# Designing a minibinder against a clostridial abasic site processing protein

The binder covered a loop-rich surface of the abasic site processing protein from Clostridia, where phenylalanines lay among lysines and arginines. This 85-residue minibinder met it mainly through its third helix and the following loop.

Target sequence: MCGRYYINDETAKEIEKLIRQINDSLLLACKERDVYPSGKAPVIIGQNDRMLAEEFTWGFPGFDKKGVIFNARSETALEKKTFRDSVKERRCIIPATGFYEWSEKKDKYFFRSPDHRVLLFAGFYRQYEGSERFVILTTQANASLEGIHHRMPLILEPEEAESWMFDSEATDILLHKKPGLLEKEVKGQLSLFD

Starting binder sequence: GREAMIAEAREIAEENIAATSDPEVRQALRDIIAGLPGMSARHLDEVAMGLDQLLMYLRGDPDYVPLPPVSDAEMAEQLRRFANQ

Modelled complex:
Amino acid sequence: MCGRYYINDETAKEIEKLIRQINDSLLLACKERDVYPSGKAPVIIGQNDRMLAEEFTWGFPGFDKKGVIFNARSETALEKKTFRDSVKERRCIIPATGFYEWSEKKDKYFFRSPDHRVLLFAGFYRQYEGSERFVILTTQANASLEGIHHRMPLILEPEEAESWMFDSEATDILLHKKPGLLEKEVKGQLSLFD
Amino acid sequence: GREAMIAEAREIAEENIAATSDPEVRQALRDIIAGLPGMSARHLDEVAMGLDQLLMYLRGDPDYVPLPPVSDAEMAEQLRRFANQ
Repeated sequence: MCGRYYINDETAKEIEKLIRQINDSLLLACKERDVYPSGKAPVIIGQNDRMLAEEFTWGFPGFDKKGVIFNARSETALEKKTFRDSVKERRCIIPATGFYEWSEKKDKYFFRSPDHRVLLFAGFYRQYEGSERFVILTTQANASLEGIHHRMPLILEPEEAESWMFDSEATDILLHKKPGLLEKEVKGQLSLFD
Repeated sequence: GREAMIAEAREIAEENIAATSDPEVRQALRDIIAGLPGMSARHLDEVAMGLDQLLMYLRGDPDYVPLPPVSDAEMAEQLRRFANQ
């Protein structure tokens, strides 16, 4: 389960390329930071055959507003009433410079593209009481996360972004794609002796 | 269509009944099923989504992250709220 990712000025530059527009609010929204569940972050949505950037809140509120949903397994997202309409009608892209995962031993790892490109997470969104909320899709982890975690974000290649946003017939294929290999970096660990 | 929405909500409610043993929660779910024909399309959609999320909670689905545990009494109260909105 992906529960934290990192954005910075590289994220802002990639967003500007995808939307073909410079936006000072985006630069402010992409100040270097970790993004946590319930935090606000820039996402890319499609409107009138154009990509645009918005700032949405990470996570759908759960029933009676006590739980939270901030990831959804791509393998079953179309089968769940909670996700189905959003995946079909309200897809988004969540740009990130990288993301974190923790092993069972609580070692912290940072993952990013081997060529240091901004990652494009596939996701979807829905309005809740006047607030736009997004969820990040996950898939089976590849060899990059071996020994660390069994899930990873569903990561799009740059050439897949347009299809994800605008081609509803490509949705099912892209939901089942296998992301490319990632580079990892050890960030720290929790241990009495290690 | 509306009939399809009723059928989906009923199916999800029945799956919830199968996933819980508490008599009060089971009765609240049966009351929801009985009331489905009288609900507006918007109400049906909201109920189906709430029941889908409750089912994720009851099954321990990893897509749903529970905060504090939800008691059977709270669950039954929320289901009655769905039936009456």

All structures and binding outcomes here were computational predictions, and none was measured. Each trial made one or more swaps in the reference, the best design so far, and was judged against it.

1. M56E was predicted to destabilize the complex greatly. In the binder's third helix, Met56 had rested against target Lys80, Thr82 and Phe83. Glutamate formed a salt bridge with Lys80 but left the others, while binder Asp61 lost its own bridge to that lysine. The new charge pair probably could not repay the lost nonpolar packing.

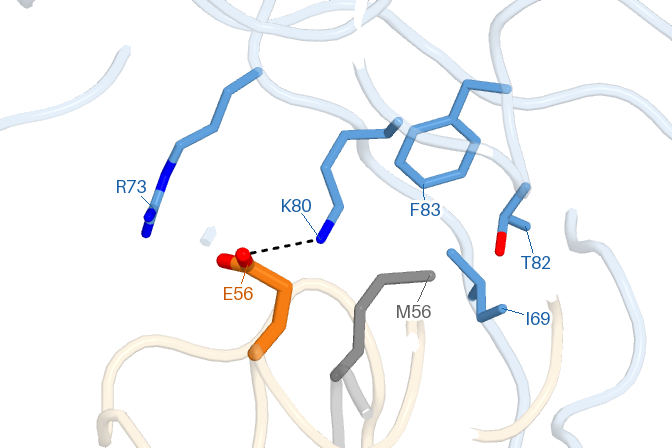
M56E near target Lys80, Thr82 and Phe83, with the old side chain gray, the new one orange and target residues blue. Here and below, any dashes link polar atoms that lie close in one sampled model; only those that persist from model to model count as bonds in the text.

2. E8W+M49Y+Y64I+V65I was predicted to be strongly destabilizing. Binder Tyr49 gained a hydrogen bond to target Tyr128, but Trp8 gave up the salt bridge to target Arg84. In the binder's loop, Ile64 retained only target Ile69, and Ile65 lost the backbone hydrogen bond to target Val68. Any of these losses may have contributed.

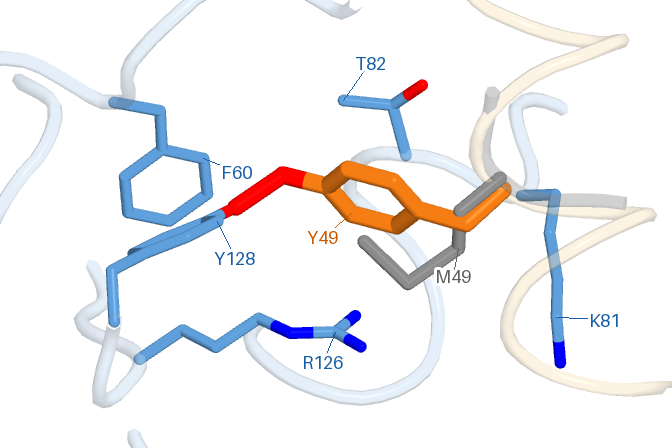
M49Y beside target Thr82, Arg126 and Tyr128.

3. L54G+Y57F left predicted stability about the same, and the reference stayed. Both binder positions had touched target Phe63, and both largely let go. Those contacts were perhaps dispensable, or offset by new ones such as a backbone hydrogen bond between binder Leu67 and target Lys66.

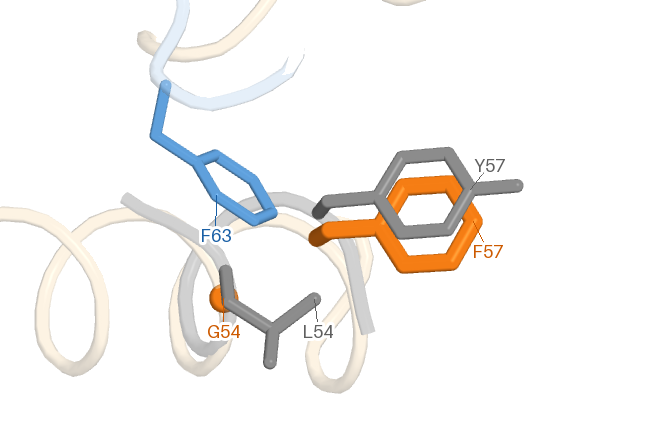
L54G+Y57F with target Phe63.

4. For Y64K+V65F, a large destabilization was predicted. Binder Tyr64 had lain across target Gly62, Phe63, Gly67 and Ile69, whereas lysine reached only target Met1. Binder Phe65 held no lasting contact, forfeiting the backbone bond to target Val68. This suggested that the segment anchored the binder's loop.

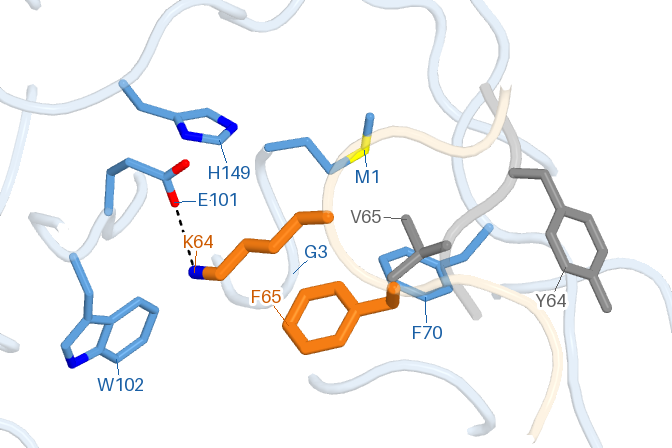
Y64K+V65F near target Met1, Phe70 and Trp102, with the old binder laid onto the new pose.

5. L54W made little difference to predicted stability and was not kept. Tryptophan touched target Phe63 as leucine had. Binder Tyr57, Tyr64 and Val70 lost that ring while binder Phe82 gained it, so the added bulk seemed merely to redistribute the packing.

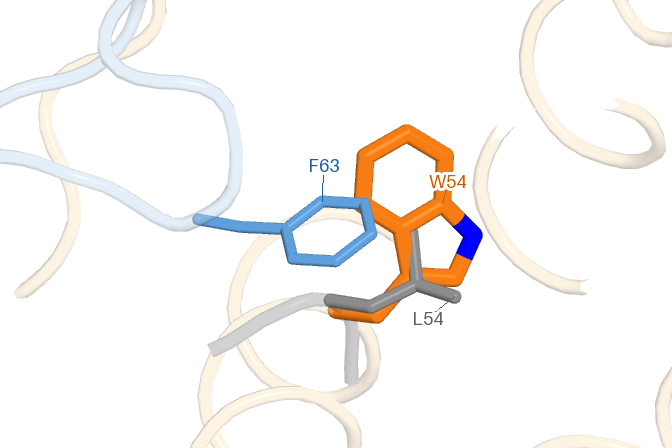
L54W beside target Phe63.

6. D52S+L67F was predicted to be roughly neutral and was set aside. Like aspartate, binder Ser52 hydrogen-bonded to the backbone and side chain of target Thr82, suggesting that a charge was not essential there. Binder Phe67 only grazed target Lys66 and Gly67, as leucine had.

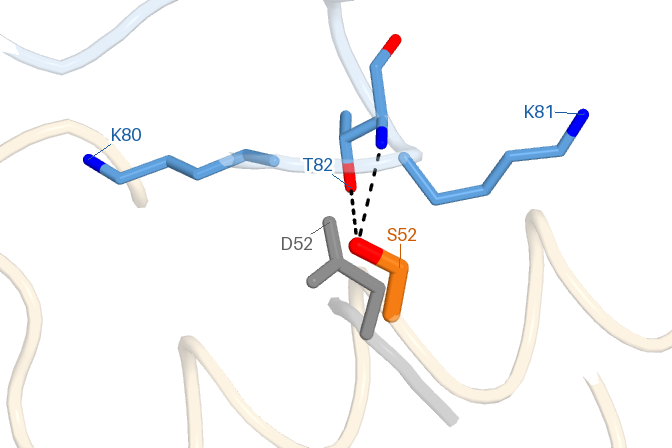
D52S with target Lys80, Lys81 and Thr82.

7. D61P was predicted to destabilize the complex. Binder Asp61 had formed salt bridges from the loop to target Arg73 and Lys80. With proline, the binder sat differently, placing this residue against target Gly3 and Trp102. Either the missing charge or proline's restricted backbone could have been responsible.

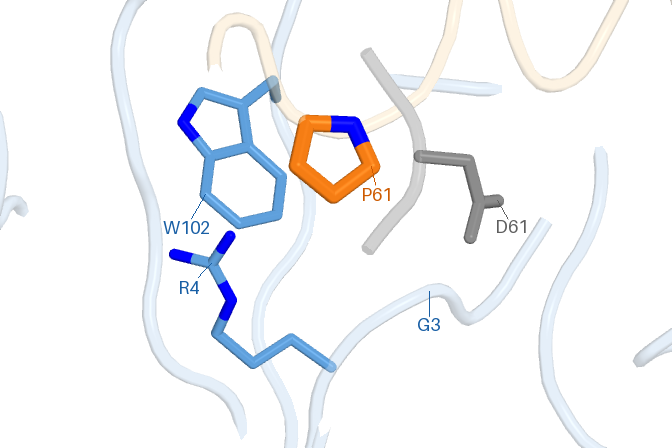
D61P near target Gly3, Arg4 and Trp102, with the old binder laid onto the new pose.

8. A41G+L67T scarcely changed predicted stability, so the reference stood. Binder position 41 made no sustained target contact in either form. Binder Thr67 settled against target Lys66, while elsewhere new salt bridges may have balanced a loss of packing around target Phe63.

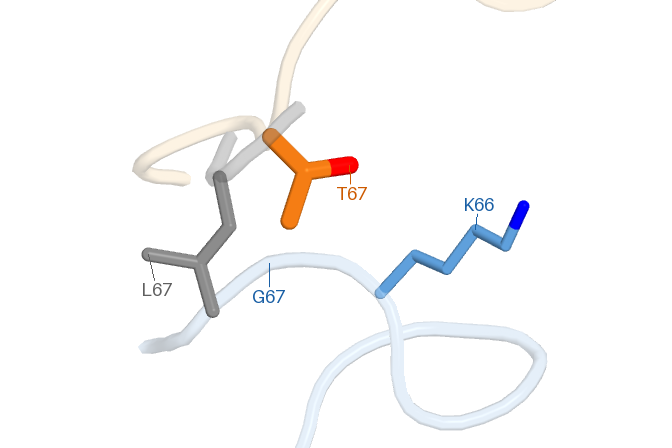
L67T beside target Lys66 and Gly67.

9. E8V+Q53M+P62K+Y64R was predicted to destabilize the complex severely. The variant could not be placed reliably, so its contacts were unknown. Binder Gln53 had hydrogen-bonded to the backbone of target Phe63, and binder Pro62 had touched target Arg73. Losing the glutamine amide or the binder's Tyr64 ring could have hurt, as could adding positive charges near a basic surface.

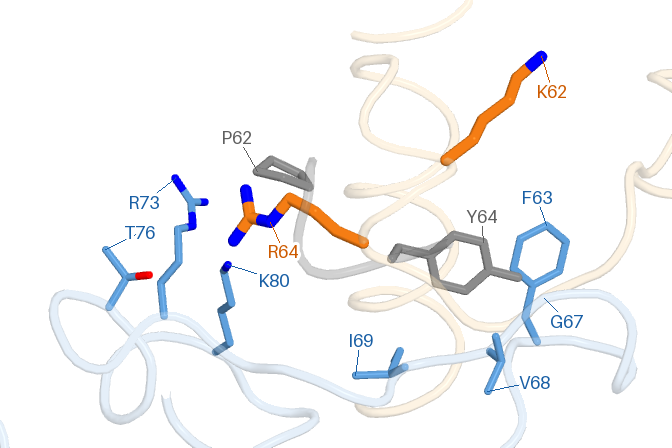
Y64R+P62K near target Phe63, Ile69 and Arg73, with the variant laid onto the earlier design's pose.

10. V65Y+Q78F was predicted to stabilize the complex and became the reference. Binder Tyr65 preserved the backbone bond to target Val68 and also reached target Phe70. In the binder's fourth helix, Phe78 kept glutamine's contact with target Asp64 and added target Phe63. Both offered plausible aromatic packing, but this trial could not separate their effects.

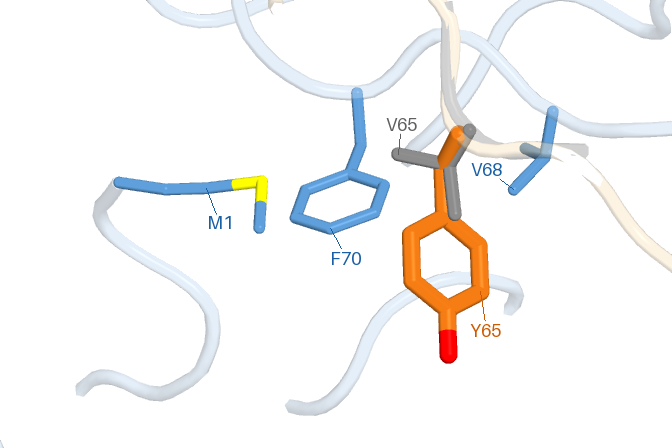
V65Y with target Met1, Val68 and Phe70.

11. G50F+D61E destabilized the modelled complex. Binder Phe50 gained packing against target Phe63, but binder Glu61 bridged only to target Lys80, losing Arg73. Aspartate's shorter reach may have suited that basic pair better, although the added phenylalanine could also have been at fault.

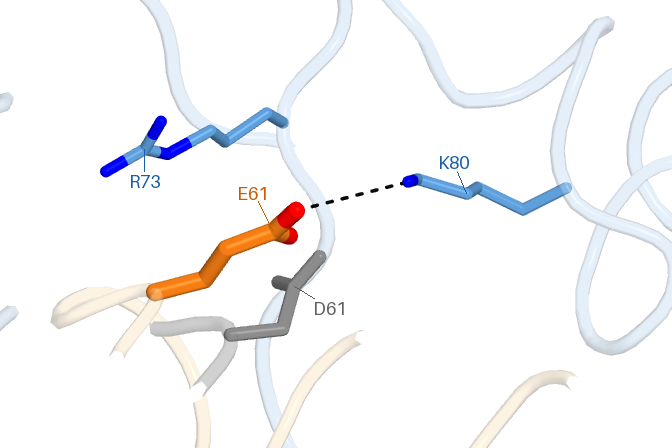
D61E beside target Arg73 and Lys80.

12. P68R was predicted to stabilize the complex greatly and was carried forward. Binder Pro68 had made no persistent contact, and arginine sat near target Lys66, a like-charge pairing that could hardly explain the gain. However, neighbouring binder Leu67 gained packing and a backbone hydrogen bond with that lysine. Removing proline may have let the two loops align more closely.

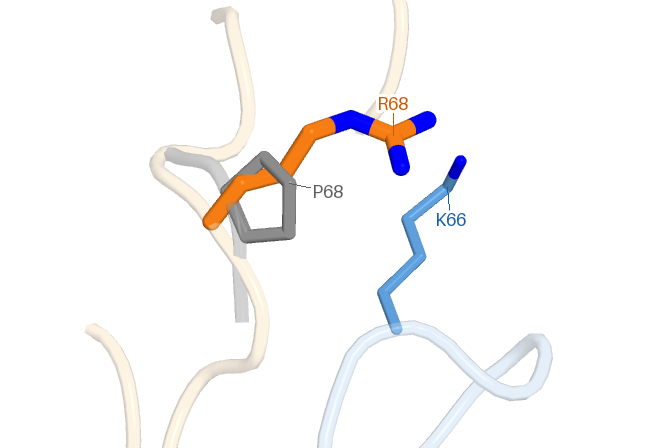
P68R near target Lys66.

13. Y65V had no appreciable effect on predicted stability, and the reference kept tyrosine. Valine leaned on target Val68 instead of Phe70 and maintained the backbone bond. The ring thus appeared unnecessary in this background, hinting that Q78F had mattered more in trial 10.

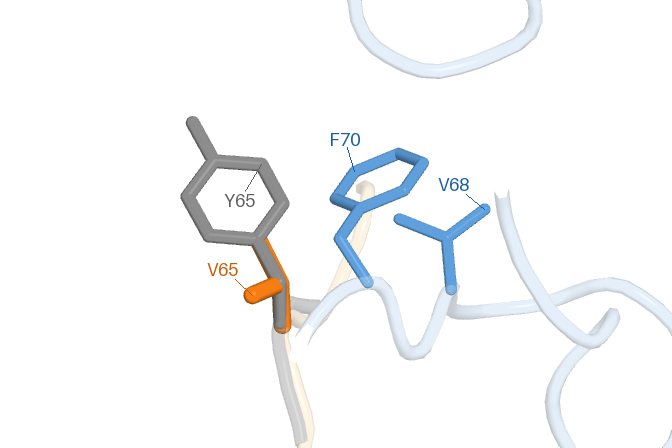
Y65V with target Val68 and Phe70.

14. G50F+D61W+P62E+Y65I brought a large predicted destabilization. Binder Trp61 exchanged the salt bridges to target Arg73 and Lys80 for contact with target Phe83. Binder Glu62 picked up target Arg73, Phe50 met target Phe63, and Ile65 kept its backbone bond. Losing binder Asp61 fitted trials 7 and 11 as an explanation, though its share remained uncertain.

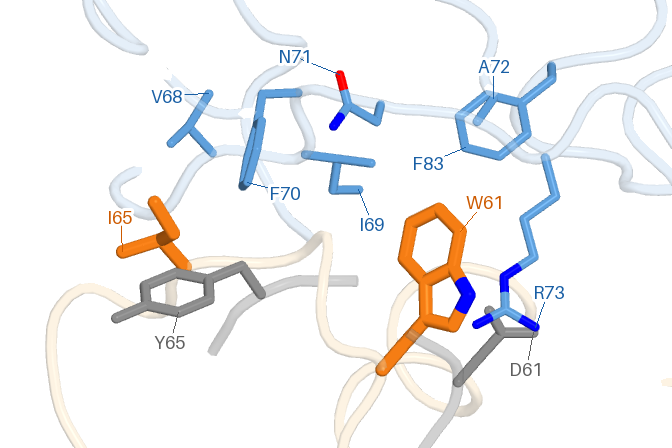
Y65I+D61W near target Val68, Phe70, Arg73 and Phe83.

15. With R68Q, predicted stability was essentially unchanged, and arginine stayed in the reference. Glutamine removed the like-charge pairing and only brushed target Lys66. That a neutral residue served equally well supported the idea that trial 12 had profited from removing proline.

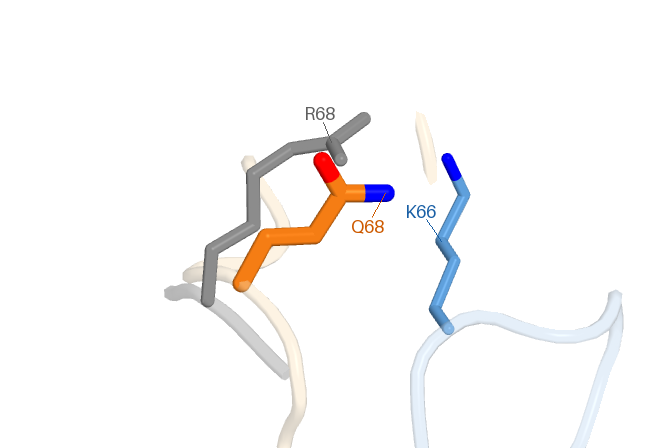
R68Q near target Lys66.

16. D63F was predicted to destabilize the complex. Binder Asp63 had formed salt bridges with target Arg73 and Lys80 and hydrogen-bonded to that arginine's backbone. Phenylalanine spread across target Met1, Asn71, Ala72, Arg73 and Thr138 and gained a backbone bond to target Phe70. Broader contact apparently could not replace the charge pairing.

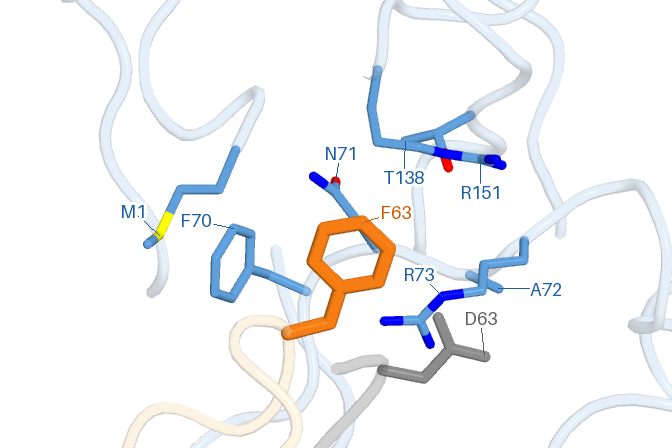
D63F among target Phe70, Asn71, Ala72 and Arg73.

17. E46D+M49I+Y65V+F82L stabilized the modelled complex and became the reference. Binder Ile49 kept target Lys81 but released Thr82 and Arg126, and binder Val65 retained its backbone bond. Binder positions 46 and 82 had no regular target contact before or after. Binder Gln53 gained a hydrogen bond to the backbone of target Pro61, but the contacts did not clearly explain the improvement or single out a swap.

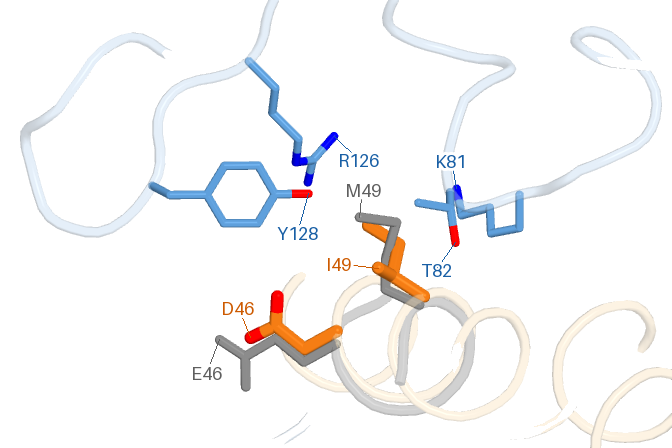
M49I+E46D near target Lys81, Thr82 and Arg126.

The design from trial 17 ranked best overall, differing from the start by E46D+M49I+P68R+Q78F+F82L. Its interface was modelled with confidence, and its complex was predicted to be far more stable than the starting one.

Final binder sequence: GREAMIAEAREIAEENIAATSDPEVRQALRDIIAGLPGMSARHLDDVAIGLDQLLMYLRGDPDYVPLRPVSDAEMAEFLRRLANQ

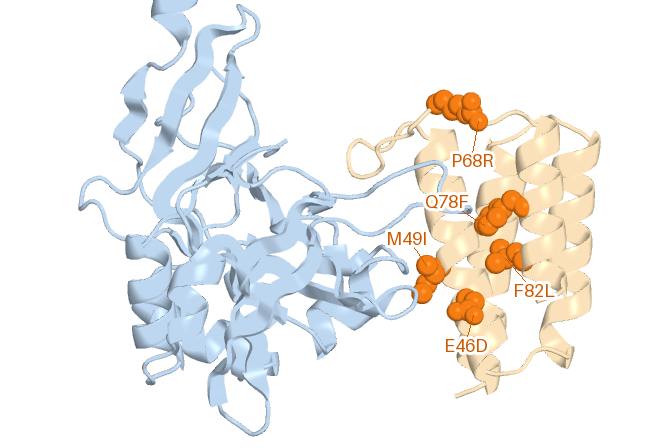
The whole final complex, with the target pale blue, the binder pale orange and side chains that differ from the start as orange spheres.

The predictions favored a binder loop that was acidic where it faced target Arg73 and Lys80, with aspartate at binder positions 61 and 63. Further along, they favored binder Tyr64 lying across the target's Phe63 loop, and backbone hydrogen bonds from binder positions 65 and 67 to target Val68 and Lys66. Valine or tyrosine served at binder position 65, and arginine or glutamine at 68.

On the binder's helices, the favored arrangement placed nonpolar Met56 against target Phe83 and hydrogen-bonding side chains at positions 52 and 53. It also included binder Phe78 beside target Phe63 and binder Ile49 beside target Lys81, though neither was tested alone. Binder positions 54 and 57 tolerated the swaps tried. The predictions argued against glutamate at 56, proline at 68 and replacing either loop aspartate, and, on the evidence of combined swaps only, against giving up the binder's Tyr64.